# Shaping a minibinder against a Bacteroidota SCP domain

A tryptophan on one of the target's helices was the landmark of this site, offering a broad ring for a binder to rest against. Elsewhere on the same surface lay two histidines and a loop that mixed charged, polar and hydrophobic residues. The target was an SCP domain-containing protein from unclassified Bacteroidota, and its partner was a helical minibinder of 88 residues.

Target sequence: MKQICLILTAVFLNLNFVYSQNNIQSEYCITKEEKELLQLINDYRKTKKLPSIKLSSELTKVAKIHANDLVDNQPIHGKCNMHSWSDKGKWKPCCYTDDHKNAKLMWSKPIELTNYKSNGYEIAFENSGGATPENALAGWKSSHGHNNVILEKGVFNKIGWKAIGISIKGEYALVWFGEIEDNFEDIDDCN

Starting binder sequence: QLPLTLRERFIIAYAKYYDQFSARFGSIIRDPKLFQQRAFAYIAEELTKEFTLEELEEIVAAFSGDPDDDDGNDFAAALGEAVARARQ

Modelled complex:
């Protein structure tokens, strides 16, 4: 009797462990709109004879975590701009100000939150009517600093982007660029 | 935390001075080409106050050699002129 009860208890614990692992794997996926934004960015780069940047699962996780934080926890207030991270998650919070003095906290988010082994750089877009692939790219193209990131111009000259991560959620579009290849498994499409 | 690299320091400073110039002159200088020319001159002058001439020469060299990057060449020229003035 005691051995049969112990076997049943062990089976229960194992099933709970398996369910927990499977749920973690399904949390991040790439949407049709996010794939469209990737294509628009790479098409724009091609008009300037730049190589396409490969979609990164690790940088996309950063983009999605940050987009969720922007929507759910609203870290944008006062001097804290769209590169800000709330104190509501499992990360170092950041009030990112327009003087860029917290740039290292932004650049290190891929290393902090994922297995990506380098810093990254974020560009961000907000539209109160909702972010779309087209309005986000148009906004970035019209902005000197953002356009320079996409096209590797100015301070980003010859940086050689090897990885890109994307999230579009509600009012926000976020893109992360990285200098090293992401060799982890490709991210799944959302259903 | 590791110290900032030369590129990281340059990115921060460039963005700061571009934003300062835009805040003061963005509603005044409406010609985009003139705005960029004046912005590059302002940024270049402010960088000579924050970076060594040796560091600035390294930055200028990094921007040279792409004839199709007009904005990068224009900035490199502005920075090179500011460096030349600072050496006098």
């Amino acid at each position: 009797m005691k051995q049969i009860c112990l076997i049943l208890t062990a089976v229960f614990l194992n099933l709970n462990f398996v369910y927990s692992q499977n749920n973690i794997q399904s949390e991040y996926c790439i949407t049709k709109e996010e794939k469209e934004l990737l294509q628009l960015i790479n098409d724009y780069r091609k008009t300037k004879k730049l190589p396409s940047i490969k979609l990164s699962s690790e940088l996309t996780k950063v983009a999605k975590i940050h987009a969720n934080d922007l929507v759910d926890n609203q870290p944008i207030h006062g001097k804290c701009n769209m590169h800000s991270w709330s104190d509501k998650g499992k990360w170092k919070p950041c009030c990112y100000t327009d003087d860029h003095k917290n740039a290292k906290l932004m650049w290190s988010k891929p290393i902090e939150l994922t297995n990506y082994k380098s810093n990254g750089y974020e560009i961000a877009f907000e539209n109160s009517g909702g972010a779309t692939p087209e309005n986000a790219l148009a906004g970035w193209k019209s902005s000197h600093g953002h356009n320079n990131v996409i096209l590797e111009k100015g301070v980003f000259n010859k940086i050689g982007w090897k990885a890109i991560g994307i999230s579009i959620k509600g009012e926000y579009a976020l893109v992360w660029f990285g200098e090293i290849e992401d060799n982890f498994e490709d991210i799944d499409d959302c259903n | 935390q590791l110290p900032l690299t030369l590129r990281e320091r340059f990115i921060i400073a460039y963005a700061k001075y571009y934003d300062q110039f835009s805040a003061r002159f963005g509603s005044i200088i409406r010609d985009p080409k003139l705005f960029q020319q004046r912005a590059f001159a302002y940024i270049a002058e402010e960088l000579t106050k924050e970076f060594t001439l040796e560091e600035l020469e390294e930055i200028v060299a990094a921007f040279s050699g792409d004839p199709d990057d007009d904005d990068g060449n224009d900035f490199a020229a502005a920075l090179g002129e500011a460096v030349a003035r600072a050496r006098q």

All structures and binding outcomes here were computed predictions, not measurements. Each variant was built on the best design so far, the baseline, and compared with it. Below, residues numbered up to 88 belong to the binder and higher numbers to the target.

## The Gly154 loop and the His100 patch

The first replacement, F63L, changed a phenylalanine in binder helix 3 that rested on the target's Gly154. As far as predicted binding went, it was highly beneficial, and it entered the baseline. Leu63 only grazed Gly154 and Asn157, but the binder shifted: Arg7 formed a salt bridge with Glu179, and Asp66 reached Asn157 and Lys158. The smaller side chain may have allowed a better overall seating.

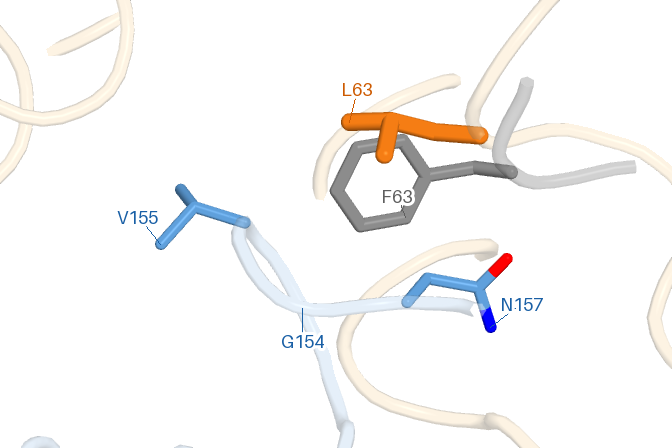
F63L beside target Gly154, Val155 and Asn157, with the old side chain gray, the new one orange and target residues blue. Dashes in these pictures mark polar contacts in a single prediction; a bond that most other predictions lack is treated as absent in the text.

Asp19 in helix 1 hydrogen-bonded to the target's His100. D19L in the binder greatly weakened predicted binding. Leucine lay against Asp98 instead, and Tyr14, Tyr18 and Phe40 lost contacts with His144. A purely hydrophobic side chain probably suited this polar patch poorly.

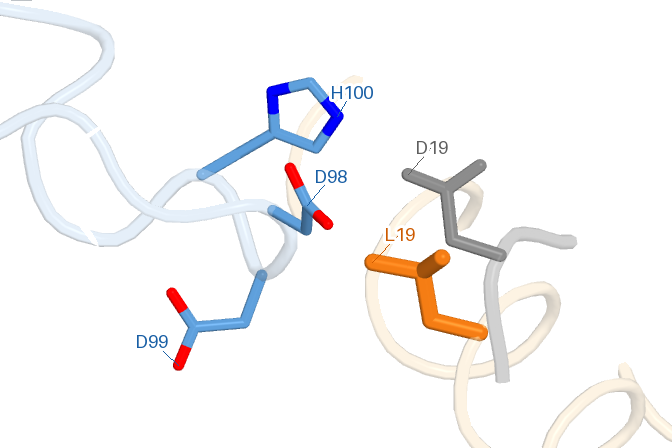
D19L beside target Asp98, Asp99 and His100.

I12V+Y18F trimmed two helix 1 residues: Ile12, which touched His100, Ala103 and Trp107, and Tyr18, which leaned on His144. The computed call was that binding was sharply down. Val12 no longer reached Ala103, while Phe18 still met His144. Looser hydrophobic packing was a plausible cause, though the missing tyrosine hydroxyl could also have mattered.

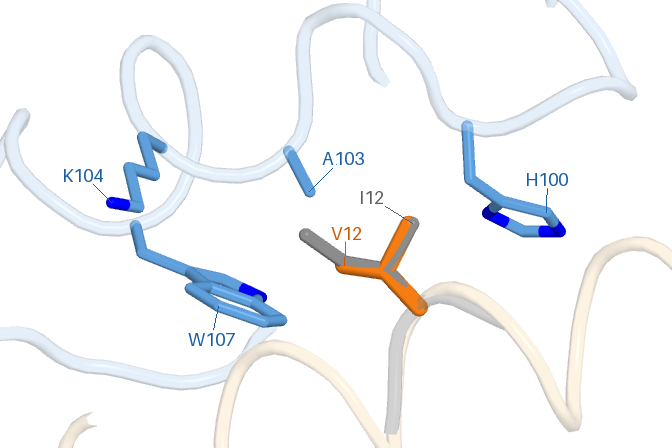
I12V near target His100, Ala103 and Trp107.

P3D+A15E changed a loop proline with no lasting target contact and a helix 1 alanine that touched His100. For predicted binding, the pair was beneficial, and both replacements were carried forward. Asp3 stayed free of the target, whereas Glu15 kept the His100 contact and hydrogen-bonded to Tyr121. Longer reach at position 15 may have helped, but neither replacement was tested alone.

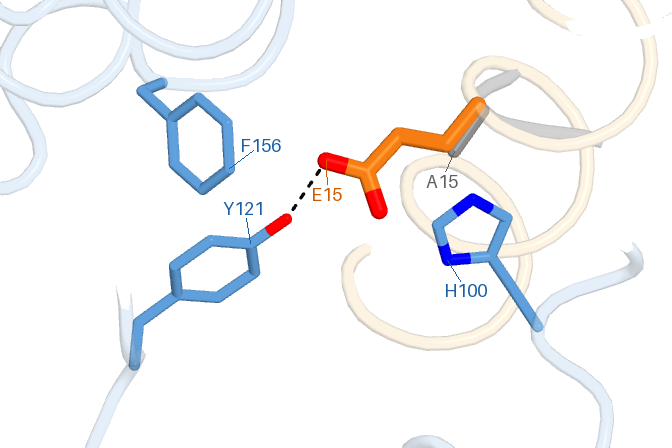
A15E among target His100, Tyr121 and Phe156.

D19K+D69Q removed two binder carboxylates: Asp19, the partner of His100, and loop residue Asp69, which touched Lys153 and hydrogen-bonded to Asn157 and the Gly154 backbone. The pair greatly weakened modelled binding. Gln69 preserved those contacts, but Lys19 merely brushed Asp98, and the binder moved, breaking the bonds from Glu15 to Tyr121 and Asp66 to Asn157. The altered charge at either position could have been responsible.

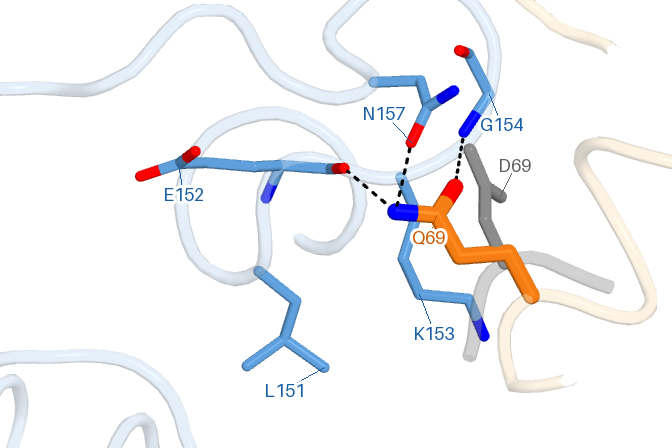
D69Q beside target Lys153, Gly154 and Asn157.

## Around Val155, His144 and Lys153

F10L+F40N replaced two phenylalanines, one in helix 1 against the target's Val155 and one in helix 2 against His144. The prediction was that binding was up, and both joined the baseline. Leu10 still covered Val155. Asn40 made no stable contact, but Gln36 and Asp71 now met His144, Gln36 through a hydrogen bond. Removing a ring may have made room for these polar partners, although the two replacements' shares remained unresolved.

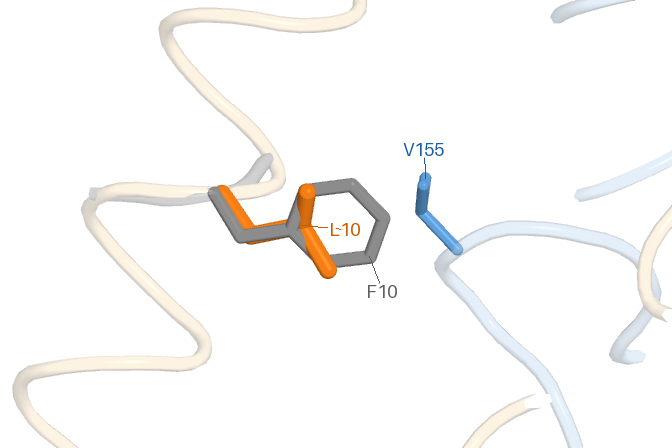
F10L next to target Val155.

Q36R+E81A altered that same Gln36, along with a helix 4 glutamate that had no regular partner on the target. As far as modelled binding went, the pair was neutral, and the baseline stood. Arg36 lay against His144 without the hydrogen bond, and Tyr14 also lost its bond to that histidine. Apparently neither bond was essential in this setting.

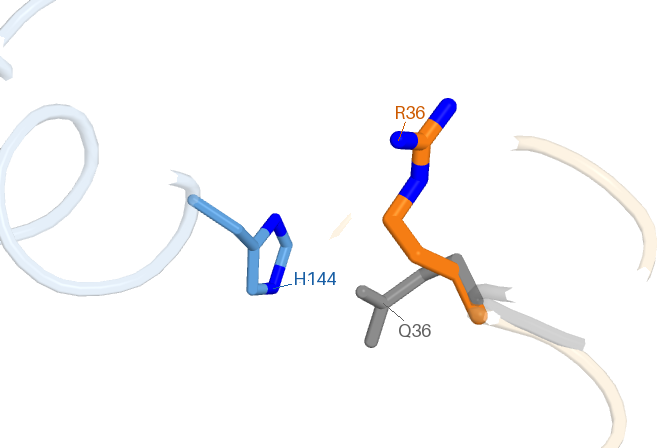
Q36R next to target His144.

In helix 4, Asp70 formed a salt bridge with the target's Lys153, and Phe75 skimmed Val155. D70R+F75I in the binder weakened predicted binding. Ile75 settled on Gly154, but Arg70 found no partner, and neighbouring Asp71 lost its own bridge to Lys153. A positive charge probably disrupted the acidic cluster around this lysine, though F75I may have contributed.

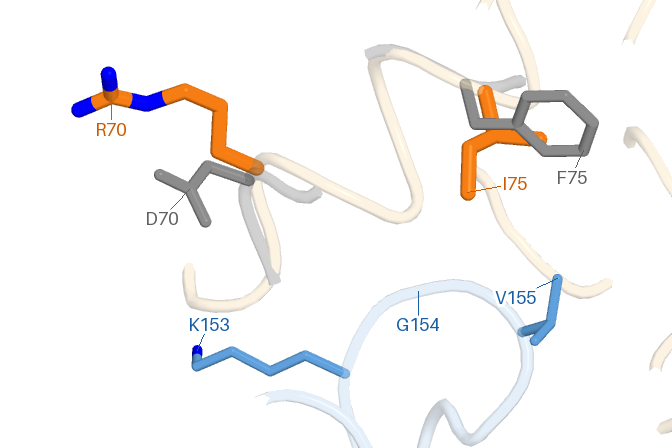
D70R+F75I near target Lys153, Gly154 and Val155.

L34G+G72L changed a helix 2 leucine with no persistent target contact and a helix 4 glycine that just reached Gly154. The computed call was that binding was down. Leu72 pressed against Gly154 and Asn157, while Asp69 lost its bond to Asn157 and Gln36 left His144. Crowding at position 72 or a helix loosened by Gly34 could each have explained the decline.

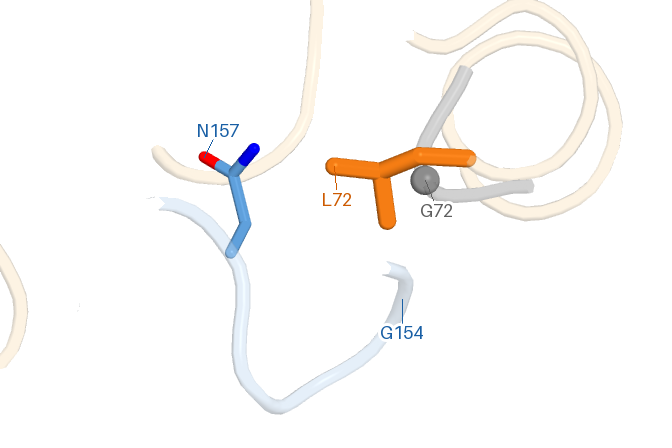
G72L beside target Gly154 and Asn157.

## Along the binder's first helix

D19H exchanged the aspartate bonded to the target's His100 for a histidine. For predicted binding, it was neutral, and Asp19 stayed. His19 lay against Asp98, as leucine had, but this time Glu15 picked up a hydrogen bond to His100. Histidine's polarity may have made the difference, as may Glu15, which the leucine variant lacked.

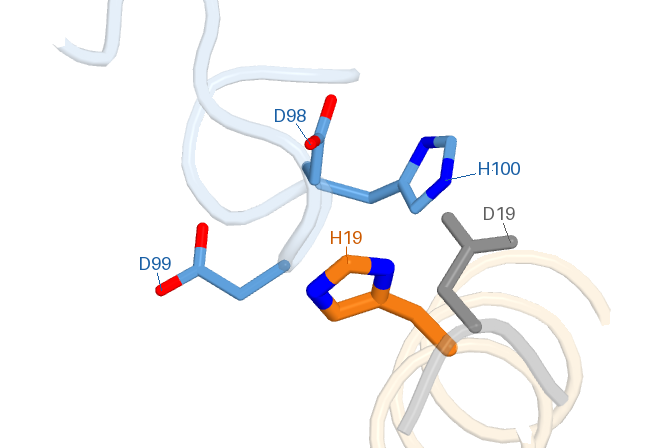
D19H beside target Asp98, Asp99 and His100.

Binder Arg7 touched Ile159 and paired with Glu179, while Glu15 contacted His100 and Tyr121. R7W+E15W weakened computed binding. Trp15 kept both partners and added Gly145, His146 and Phe156, but Trp7 had no lasting contact and the binder shifted. The wider packing at position 15 apparently did not make up for the lost arginine contacts or the altered seating.

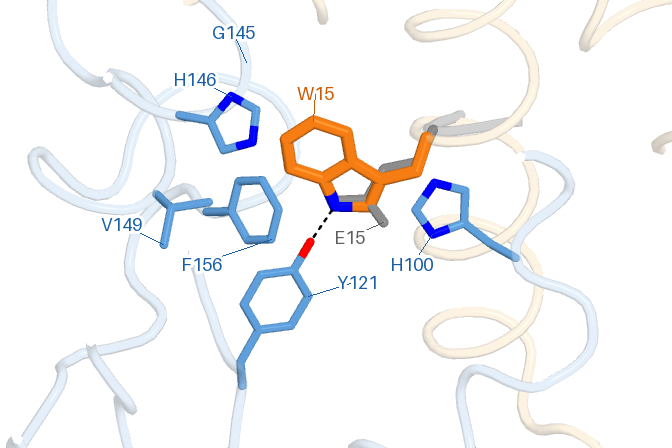
E15W among target His100, Tyr121, Gly145, His146 and Phe156.

K16N+L63S changed Lys16, which rested on the target's Asp99, and Leu63, which lightly touched Gly154, Val155 and Asn157. The prediction was that binding was steeply down. Asn16 added a hydrogen bond to the Asp99 backbone, and Ser63 grazed only Asn157. The binder moved, separating Arg7 from Glu179 and breaking the bond between Asp19 and His100. Leu63 may have mattered more for positioning than its light contacts suggested.

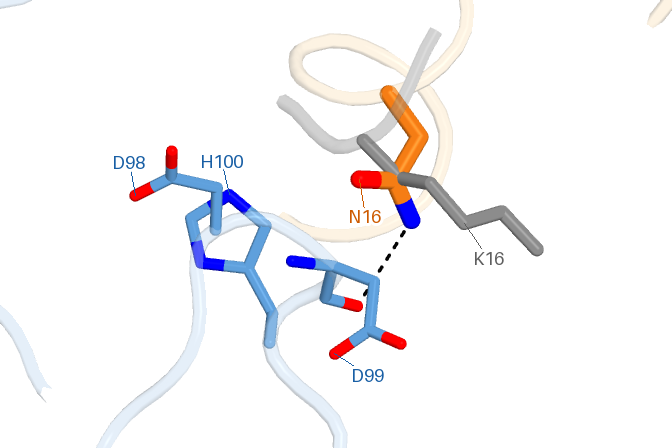
K16N near target Asp98, Asp99 and His100.

K16G removed the side chain resting on Asp99 altogether. As far as expected binding went, it was neutral, and it was not kept. Gly16 made only glancing contact with Asp98, Asp99 and His100. The lysine therefore seemed dispensable, which pointed toward L63S in the previous variant without clearing Asn16.

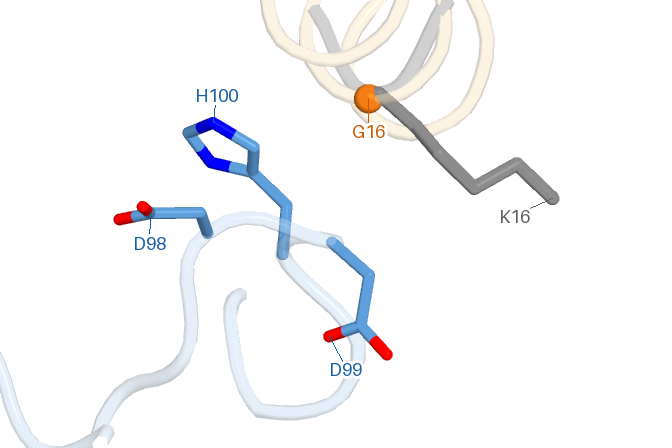
K16G near target Asp98, Asp99 and His100.

## The Trp107 face and the Lys153 loop

Binder Ile12 sat against His100, Ala103 and Trp107, while Asp69 held Lys153, Gly154 and Asn157. I12F+D69F greatly weakened predicted binding. In the shifted complex, Phe12 met His100 and Lys101 but neither Ala103 nor Trp107, and Phe69 kept none of the aspartate's contacts. One ring was probably too bulky for its niche, and the other could not supply side-chain hydrogen bonds.

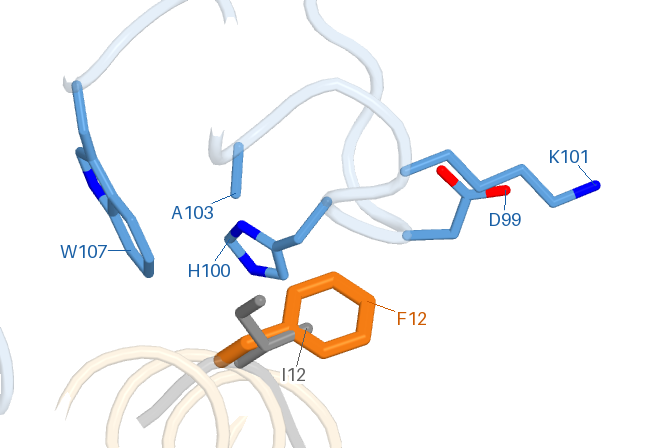
I12F among target His100, Lys101, Ala103 and Trp107.

G72D put a carboxylate on the helix 4 position that skimmed the target's Gly154. The computed call was that binding was far down. Asp72 touched Lys153 and hydrogen-bonded to the Gly154 backbone, but Asp69 lost those very contacts, and Asp66 lost its bond to Asn157. As with leucine, a side chain here seemed to displace the binder's own acidic loop.

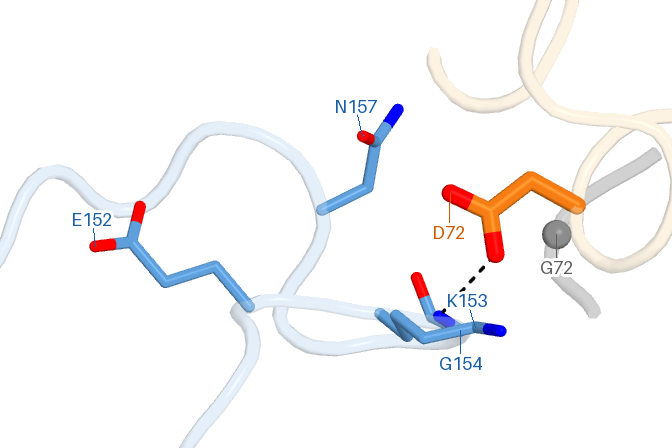
G72D beside target Lys153, Gly154 and Asn157.

R7W+I12L replaced the arginine that met Ile159 and Glu179 and the isoleucine that met His100, Ala103 and Trp107. For modelled binding, the pair was highly detrimental. Trp7 again found no partner, and Leu12 kept Ala103 and Trp107 but lost His100. Both the missing salt bridge and the different branching at position 12 may have contributed.

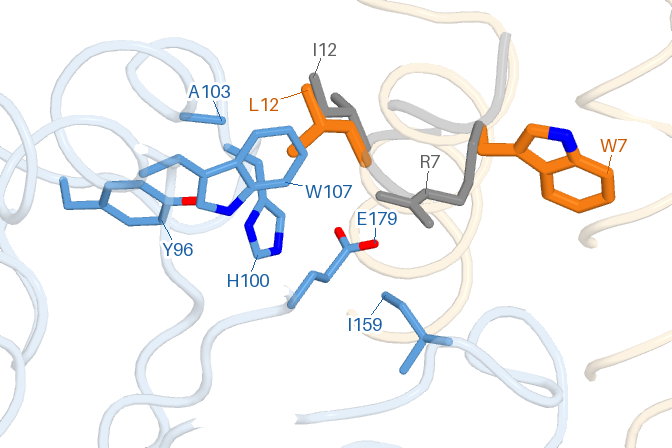
R7W+I12L with target His100, Ala103, Trp107, Ile159 and Glu179.

## Around Tyr121

Binder Glu15 touched His100 and hydrogen-bonded to Tyr121, while Gly72 lay just within reach of Gly154. E15M+G72K greatly weakened predicted binding. Met15 retained only His100, and Lys72 made no stable contact. The binder shifted, with Asp66 losing its bond to Asn157 and Asp69 its packing against Lys153. This resembled the G72D pattern and suggested that position 72 again lacked room.

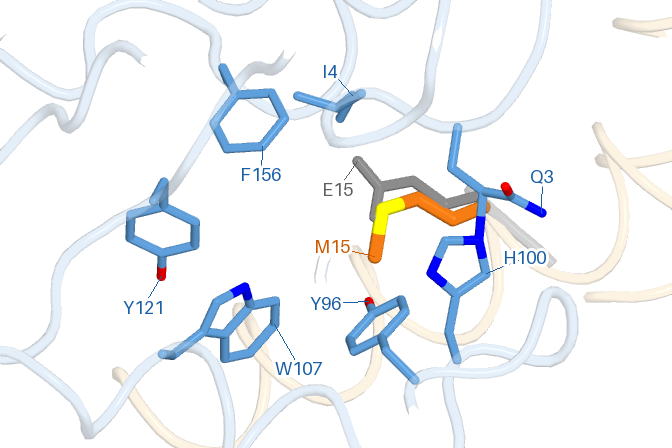
E15M near target His100, Trp107, Tyr121 and Phe156.

E15M+Q36A combined the same replacement of Glu15 with the loss of the helix 2 glutamine bonded to His144. The prediction was that binding was flat, so the baseline remained. Met15 again touched only His100, and Ala36 lost hold of the target, while Glu8 gained a hydrogen bond to Asn119. The bonds made by Glu15 and Gln36 thus appeared replaceable, leaving G72K the likelier cause of the previous loss.

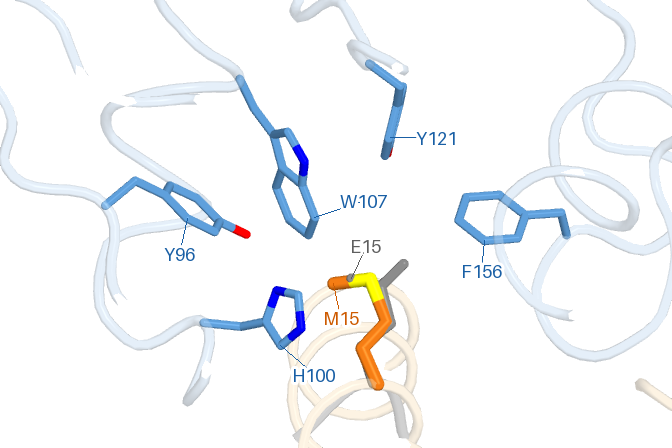
E15M with target Tyr96, His100, Tyr121 and Phe156.

## The interface as a whole

The best design carried P3D+F10L+A15E+F40N+F63L. It was predicted to bind far better than the start, and its interface was modelled with confidence.

Final binder sequence: QLDLTLRERLIIAYEKYYDQFSARFGSIIRDPKLFQQRANAYIAEELTKEFTLEELEEIVAALSGDPDDDDGNDFAAALGEAVARARQ

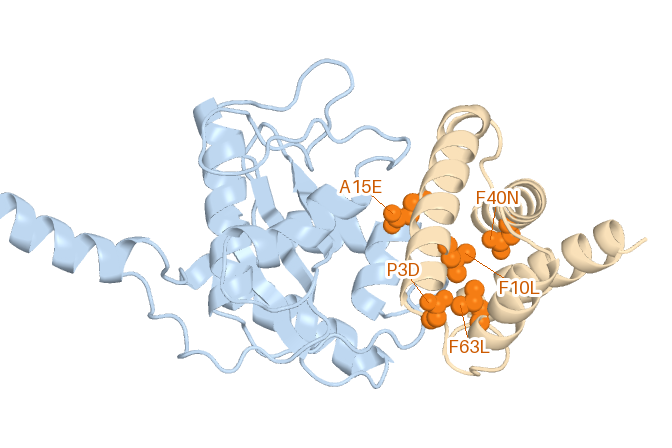
The final complex, with the target pale blue, the binder pale orange and side chains that differ from the start as orange spheres.

The predictions favored a hydrophobic face on binder helix 1, with Leu10, Ile11 and Ile12 covering the target's Ala103, Trp107, Val155 and Phe156. Every variant that replaced Ile12 fared far worse, though each carried a second change. Polar residues flanked this face: arginine at position 7 for Glu179, and aspartate or histidine, rather than leucine, at position 19. Position 15 accepted a long, flexible glutamate or methionine, while positions 16 and 36 tolerated much smaller residues.

Opposite the target's loop from Lys153 to Asn157, the predictions favored aspartates at binder positions 66, 69, 70 and 71, supplying hydrogen bonds and salt bridges. They also favored glycine at 72 and leucine at 63, the one replacement that brought a large predicted gain by itself. The changes to avoid, several seen only in pairs, were a side chain at 72, a positive charge at 70, serine at 63, and aromatic rings at 7, 12 or 69.